Student: The target is a bdelloid rotifer's Lipoprotein SmpA/OmlA domain-containing protein: MKRCLSVFIILFTEISYSFLTCKMSSNNLETSSSTYLRLKNERGHWNNQERNPAIDNFDGERHKAMIELQKHLGQPNASADEIQRLMGTPTKILDKPDLVLEHEFRRTNDNYTYPNDAKIWIYEWRGFHDYVYFVVSKDNKVIQSDWYYAYE

The starting design is a 67-residue minibinder: MTKLEILQRVFELQQEIEEDLKEAIYELKAAGASQKTIDYLVRILKELIRAMTRTQEDIAEEREKQK

Computed backbone of the complex, before any changes:
């Protein structure tokens, strides 16, 4: 009896902790979406406007929101419908990687082959060379996602 | 010309060079250039893009001085 009770308490504590962690992650995702969508069309120094720290800064509001969004939405087999819901329309959609992205893909995998009929959804953070991308299958599922930073 | 005008002209030239370099790389790919040659040119393209980013930062800094 005493050992069974102890095991039950340990398991219940682990389950409760996992539930609270999952709920906190869901709240962060929806908050990040709200922040991103509010800032999505604002322009800053990288778009020939005055500096706007919320847009322009590394670890500013927009950057932090996009990091959280990419972390959750960029998982293999995630639904691209959720990307559209939480981030809206991509800045641009490519039918195949451009020269820079193709080079990045091959840098990490010598045998990289771009999937047939996949699209690349690009969400620009700032300017035209700092962005998140999602490779989206014809079945509307994420194949891969990452950041590209031109300046590093 | 002012410093800001010079920097803006530099950025415009960099944009022109970026487009021309992309077109040249695509033509070389179509002509069967080696992957080693293509990779070398794409690394140059990436360095140009970094320089363009620095030029945009210099423009923003110059605009702040004029406020």

How does it sit?

Tutor: All structures and binding outcomes here are computed predictions, not measurements. Both binder helices gather around target L99. The second also lies against target H103 and reaches the target loops carrying W46, H129 and Y151. Mutated positions are always the binder's, and the partners they touch are the target's.

Student: Take L to Q at position 45, I to V at 49 and E to Y at 57. L45 touches L99 and V100, I49 touches H129, and E57 pairs with R51. Is predicted binding lost?

Tutor: Yes, it declines sharply, leaving no reliable placement. Burying a polar group or losing the salt bridge could be responsible.

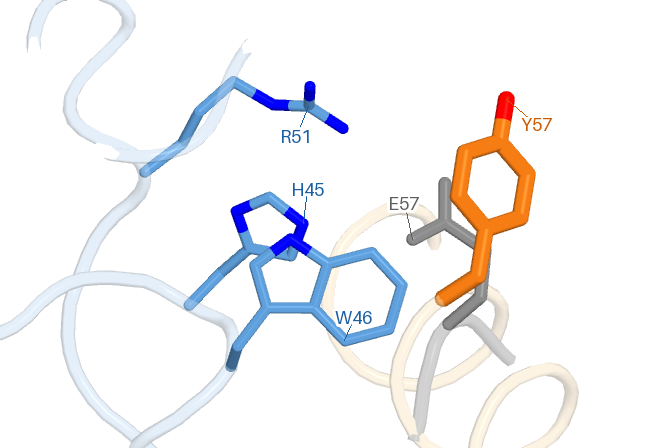
E to Y at position 57 near target H45, W46 and R51, with the old side chain gray, the new orange and the target blue. Each close-up shows one of several predicted models, with close polar atoms joined by dashes; the text goes by what most predictions agree on, which may be fewer bonds.

Student: Next come E to Q at position 18 and K to H at 46. E18 hydrogen-bonds to H129, while K46 touches V100, hydrogen-bonds to H103 and pairs with E104. Does this variant retain less predicted affinity?

Tutor: Yes, less, and its position is uncertain. Histidine, shorter and mostly neutral, probably cannot replace lysine's salt bridge.

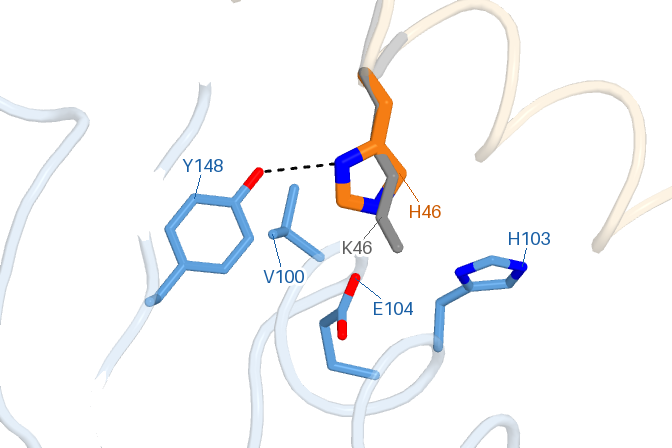
K to H at position 46, with target V100, H103, E104 and Y148.

Student: Is it a worse predicted binder after E to S at position 18, H129's partner, and A to S at 60, which touches H45?

Tutor: No, about the same. S18 loses steady contact, while S60 keeps H45 and hydrogen-bonds to R51, perhaps compensating.

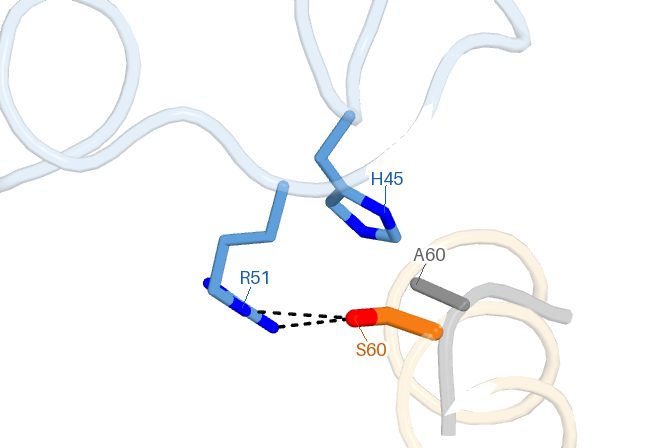
A to S at position 60, with target H45 and R51.

Student: Q35 touches R106, and R50 hydrogen-bonds to A150's backbone. Is modelled binding lost with Q to L at position 35 and R to K at 50?

Tutor: No, it's preserved. L35 still meets R106 and K50 rests against Y151, apparently adequate replacements.

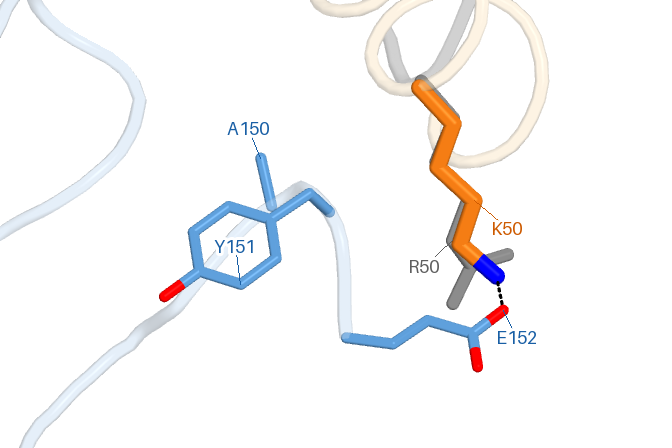
R to K at position 50, with target A150, Y151 and E152.

Student: Y26 leans on L99, and R43 grazes H103. Do Y to R at position 26 and R to Y at 43 leave less computed affinity?

Tutor: Yes, less. R26 only brushes L99, Y43 has no steady partner, and binder L45 leaves L99. That target leucine probably needs nonpolar cover.

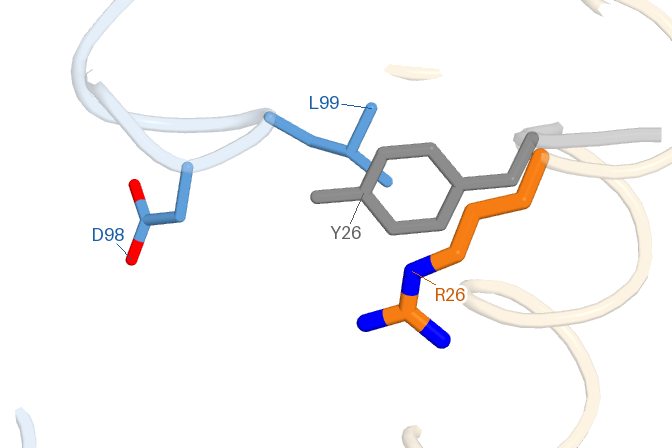
Y to R at position 26, with target D98 and L99.

Student: Is it expected to bind worse after E to K at position 18, H129's partner, and R to I at 43, which grazes H103?

Tutor: No, better, and this replaces the start as the best design so far. K18 only skims F128, and I43 skims H103. Binder I49 shifts from H129 to F128, while binder R50 and R54 gain backbone hydrogen bonds with Y151. That resettling may explain the gain, though neither mutation is isolated.

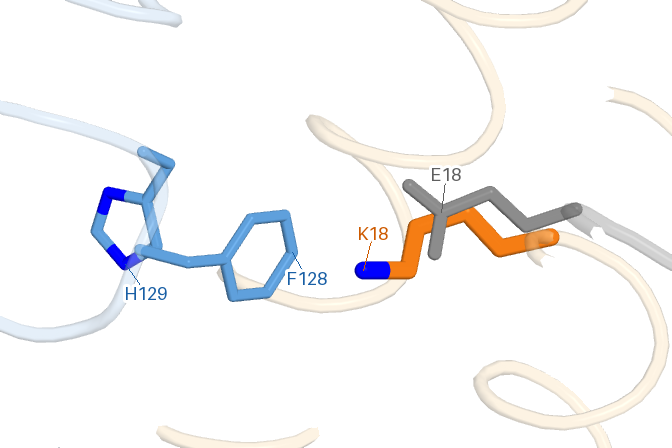
E to K at position 18, with target F128 and H129.

Student: In that design, V42 touches L99 and H103, and K67 pairs with E50. Is predicted binding lost with V to A at position 42 and K to L at 67?

Tutor: Yes, it falls steeply, with no dependable arrangement. Alanine may leave a cavity, and leucine cannot form a salt bridge.

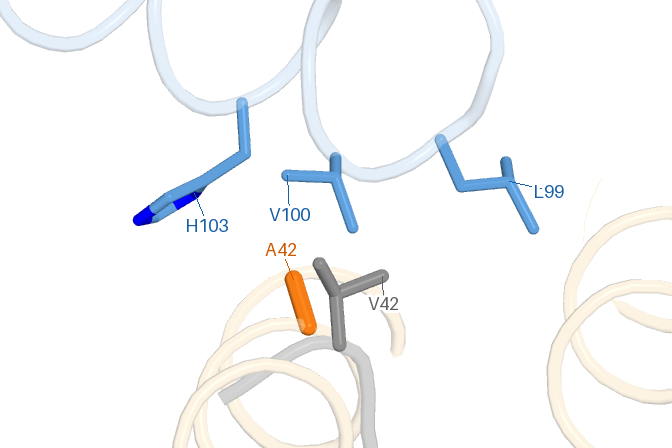
V to A at position 42, with target L99, V100 and H103.

Student: I49 rests on F128, and E64 brushes R51. Is less modelled affinity retained with I to M at position 49 and E to K at 64?

Tutor: Yes, far less. M49 keeps F128 and K64 grazes E50, but both backbone bonds with target Y151 disappear, suggesting a disturbed fit.

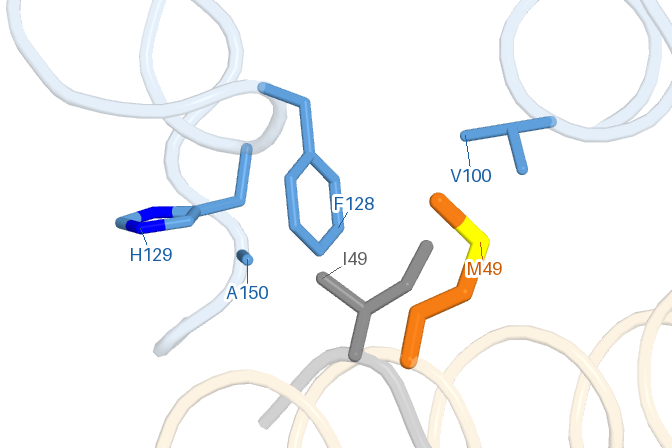
I to M at position 49, with target V100, F128, H129 and A150.

Student: Consider K to L at position 22, R to Y at 54 and Q to F at 56. K22 touches L99, while R54 and Q56 hydrogen-bond with Y151 and W46. Is this a worse predicted binder?

Tutor: Yes, much worse, with no convincing placement. The rings may crowd the target's loops, and phenylalanine cannot supply glutamine's hydrogen bond.

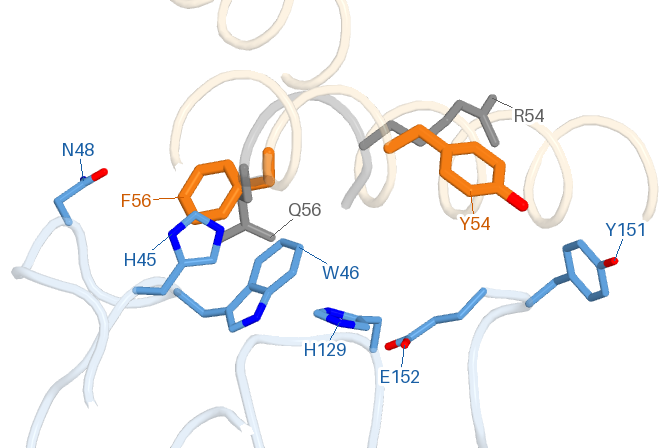
Q to F at position 56 and R to Y at 54, near target W46 and Y151.

Student: Y26 touches L99, and R63 hydrogen-bonds to N48. Is computed binding lost with Y to M at position 26 and R to Y at 63?

Tutor: Yes, it declines. M26 keeps L99, Y63 moves to Q49 and E50, and binder R54 loses its Y151 bond. Extra packing elsewhere seemingly cannot repay the lost hydrogen bonds.

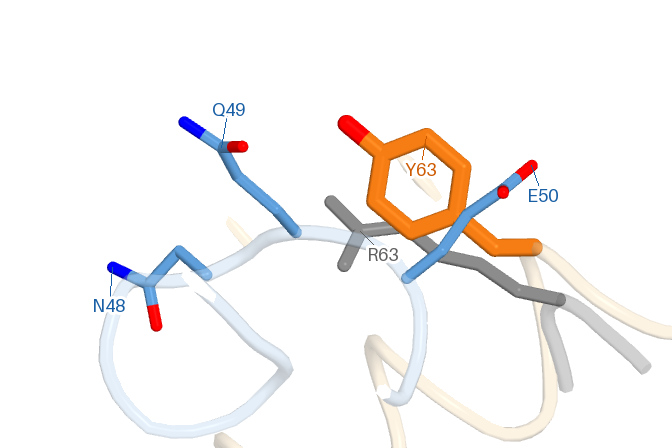
R to Y at position 63, with target N48, Q49 and E50.

Student: Now R to L at position 50, T to V at 53 and E to D at 57. R50 bonds with A150, Y151 and E152; T53 touches W46, H129 and Y151; E57 touches W46 and pairs with R51. Is there less predicted affinity?

Tutor: Yes, less. V53 keeps its neighbours, L50 lies against A150 and Y151, and D57 hydrogen-bonds to H45. The lost salt bridges are plausible causes.

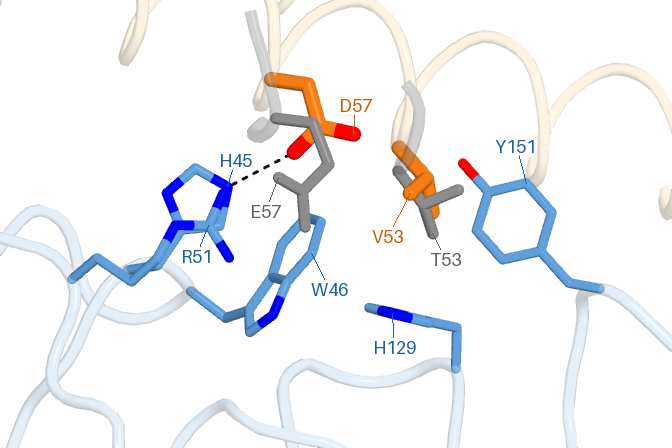
T to V at position 53 and E to D at 57, near target W46, R51 and Y151.

Student: D39 meets H103 and pairs with R106, L45 touches L99, and E61 skims R51. Is the modelled binder worse after D to E at position 39, L to Y at 45 and E to R at 61?

Tutor: Yes, far worse, and it cannot be placed reliably. Tyrosine may be too bulky, and arginine may repel target R51.

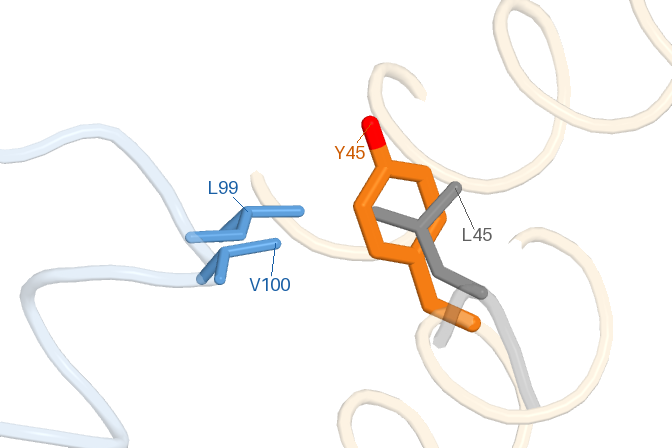
L to Y at position 45, with target L99 and V100.

Student: Take V to Y at position 42, K to S at 46 and R to L at 54, whose partners include L99, E104 and Y151 respectively. Is expected binding lost?

Tutor: Yes, it drops heavily, leaving the geometry unresolved. Crowding at 42 and a missing salt bridge at 46 could both contribute.

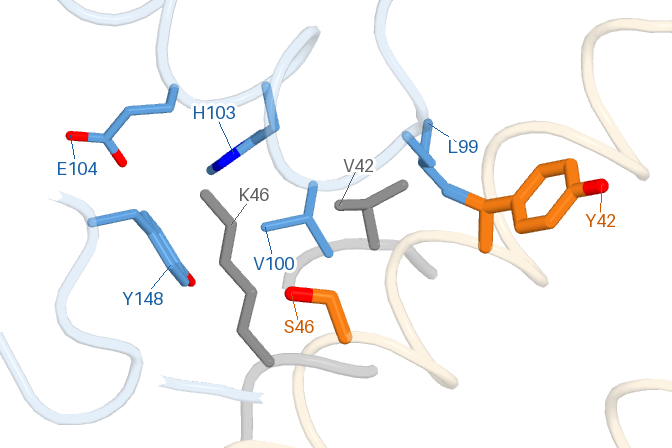
K to S at position 46 and V to Y at 42, near target L99, H103 and E104.

Student: L45 touches L99, E57 pairs with R51, and A60 meets H45. Do L to A at position 45, E to K at 57 and A to L at 60 leave less predicted affinity?

Tutor: Yes, much less, with no trustworthy complex. A cavity, charge repulsion and crowding are the respective suspects.

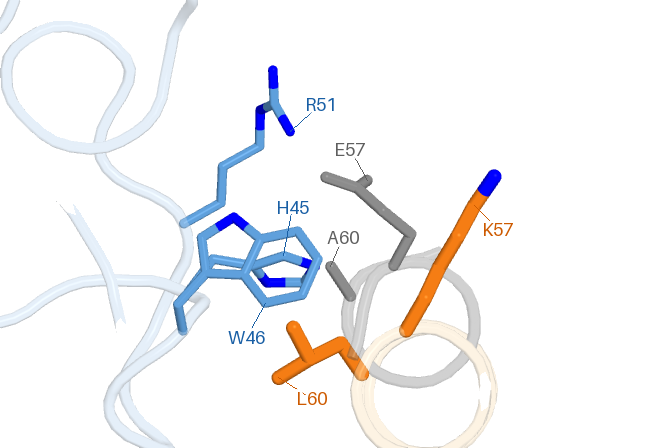
E to K at position 57 and A to L at 60, near target H45, W46 and R51.

Student: Is the computed binder worse after D to F at position 39, which pairs with R106, and A to G at 60, which touches H45?

Tutor: Yes, far worse, and its placement is doubtful. Phenylalanine removes the charge pair, and glycine may loosen the helix.

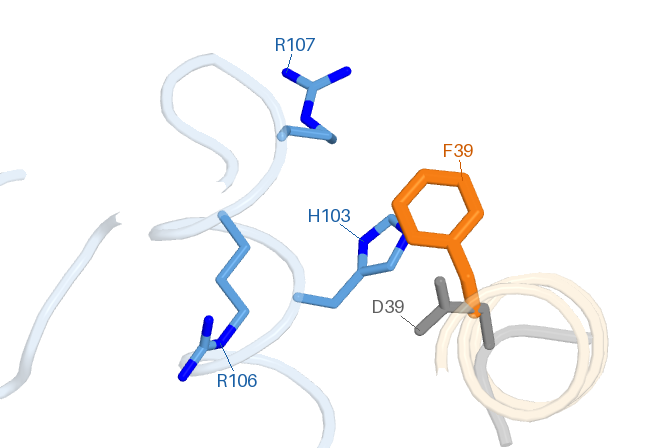
D to F at position 39, with target H103, R106 and R107.

Student: Next are L to P at position 45, Q to E at 56 and E to M at 57, which contact L99, W46 and R51 respectively. Is modelled binding lost?

Tutor: Yes, it declines greatly, without a clear docking position. Proline probably disrupts the helix, though all three may contribute.

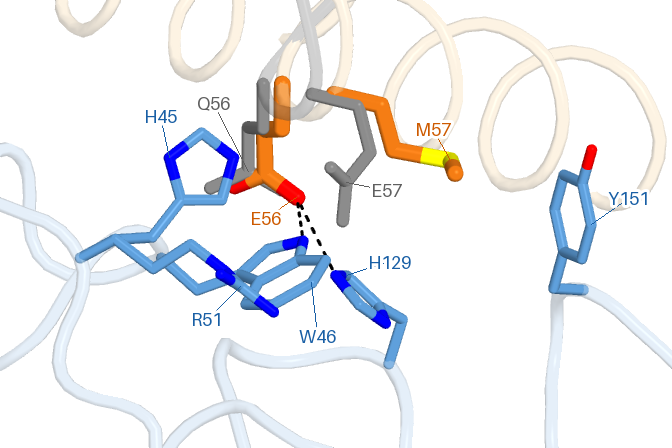
Q to E at position 56 and E to M at 57, near target W46 and R51.

Student: K18 skims F128, V42 touches L99 and H103, and I43 brushes H103. Is less predicted affinity retained with K to V at position 18, V to S at 42 and I to S at 43?

Tutor: Yes, far less, with no credible fit. The serines plausibly remove needed nonpolar packing.

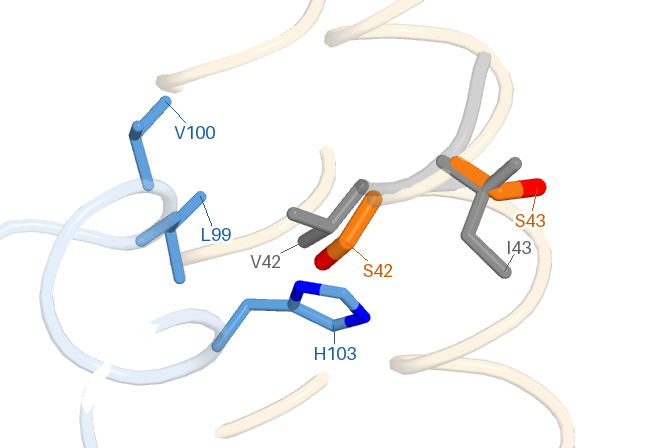
V to S at position 42 and I to S at 43, near target L99, V100 and H103.

Student: Q35 touches R106, and T53 sits among W46, H129 and Y151. Is it expected to bind worse after Q to L at position 35 and T to A at 53?

Tutor: No, better, making it the best design so far. L35 keeps R106. A53 keeps H129 and Y151 and gains a backbone hydrogen bond with W46, while binder I43 settles against H103. Since L35 appears in an earlier neutral variant, small, helix-friendly alanine is the likelier cause, though unproven.

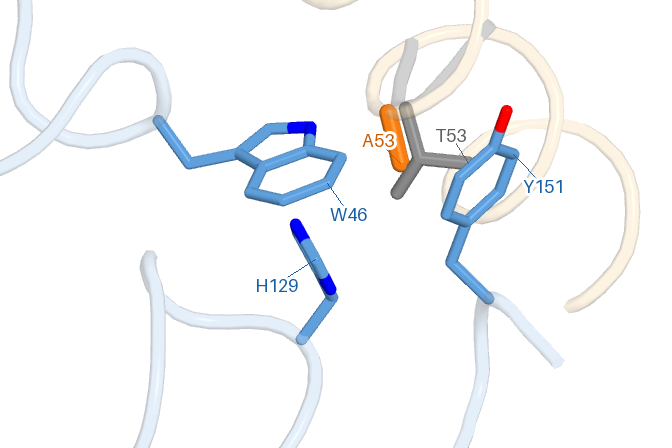
T to A at position 53, with target W46, H129 and Y151.

Student: There, K22 touches L99, R54 touches Y151, and E61 grazes R51. Is predicted binding lost with K to E at position 22, R to K at 54 and E to D at 61?

Tutor: No, it's gained, and all three are kept. E22 and K54 hold the same partners, while D61 forms a salt bridge with R51, one possible source of the gain.

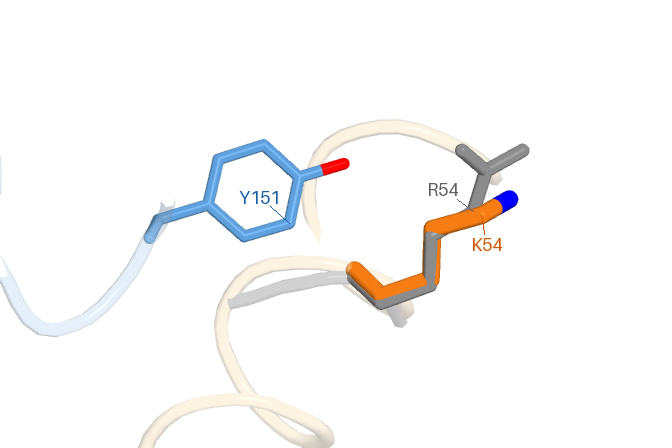
R to K at position 54, with target Y151.

Student: Which design is best overall?

Tutor: That last variant, with a confidently modelled interface and far better predicted binding than the start: MTKLEILQRVFELQQEIKEDLEEAIYELKAAGASLKTIDYLVIILKELIRAMAKTQEDIADEREKQK

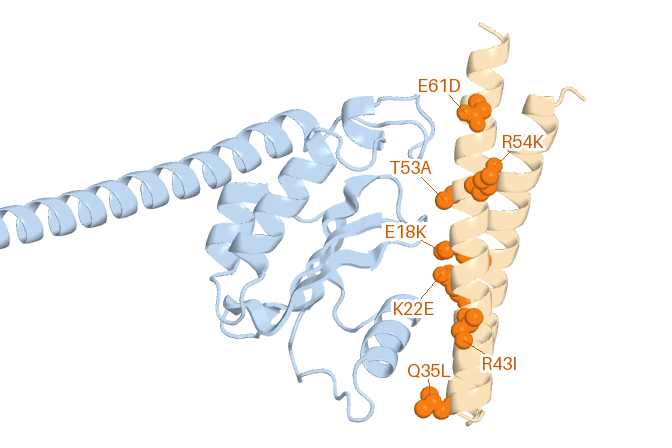
The final complex, target pale blue and binder pale orange, with side chains that differ from the start as orange spheres.

Student: What does this target want from a binder?

Tutor: The predictions favor nonpolar cover for target L99 and H103, supplied by binder I25, Y26, V42, I43 and L45, with binder I49 against F128. They favor complementary charges around that patch: binder K29, D39, K46, D61 and K67 pair with target E102, R106, E104, R51 and E50 respectively. Along the target's loops, they favor small residues at binder positions 53 and 60, and hydrogen bonding from Q56 to W46 and from E57 to Y151.

They disfavor variants that resize binder 42 or 45, strip the charge from 39 or 46, put positive charge near target R51, or bring proline or glycine into the second helix. Because the mutations come in groups, each single-position lesson remains an inference.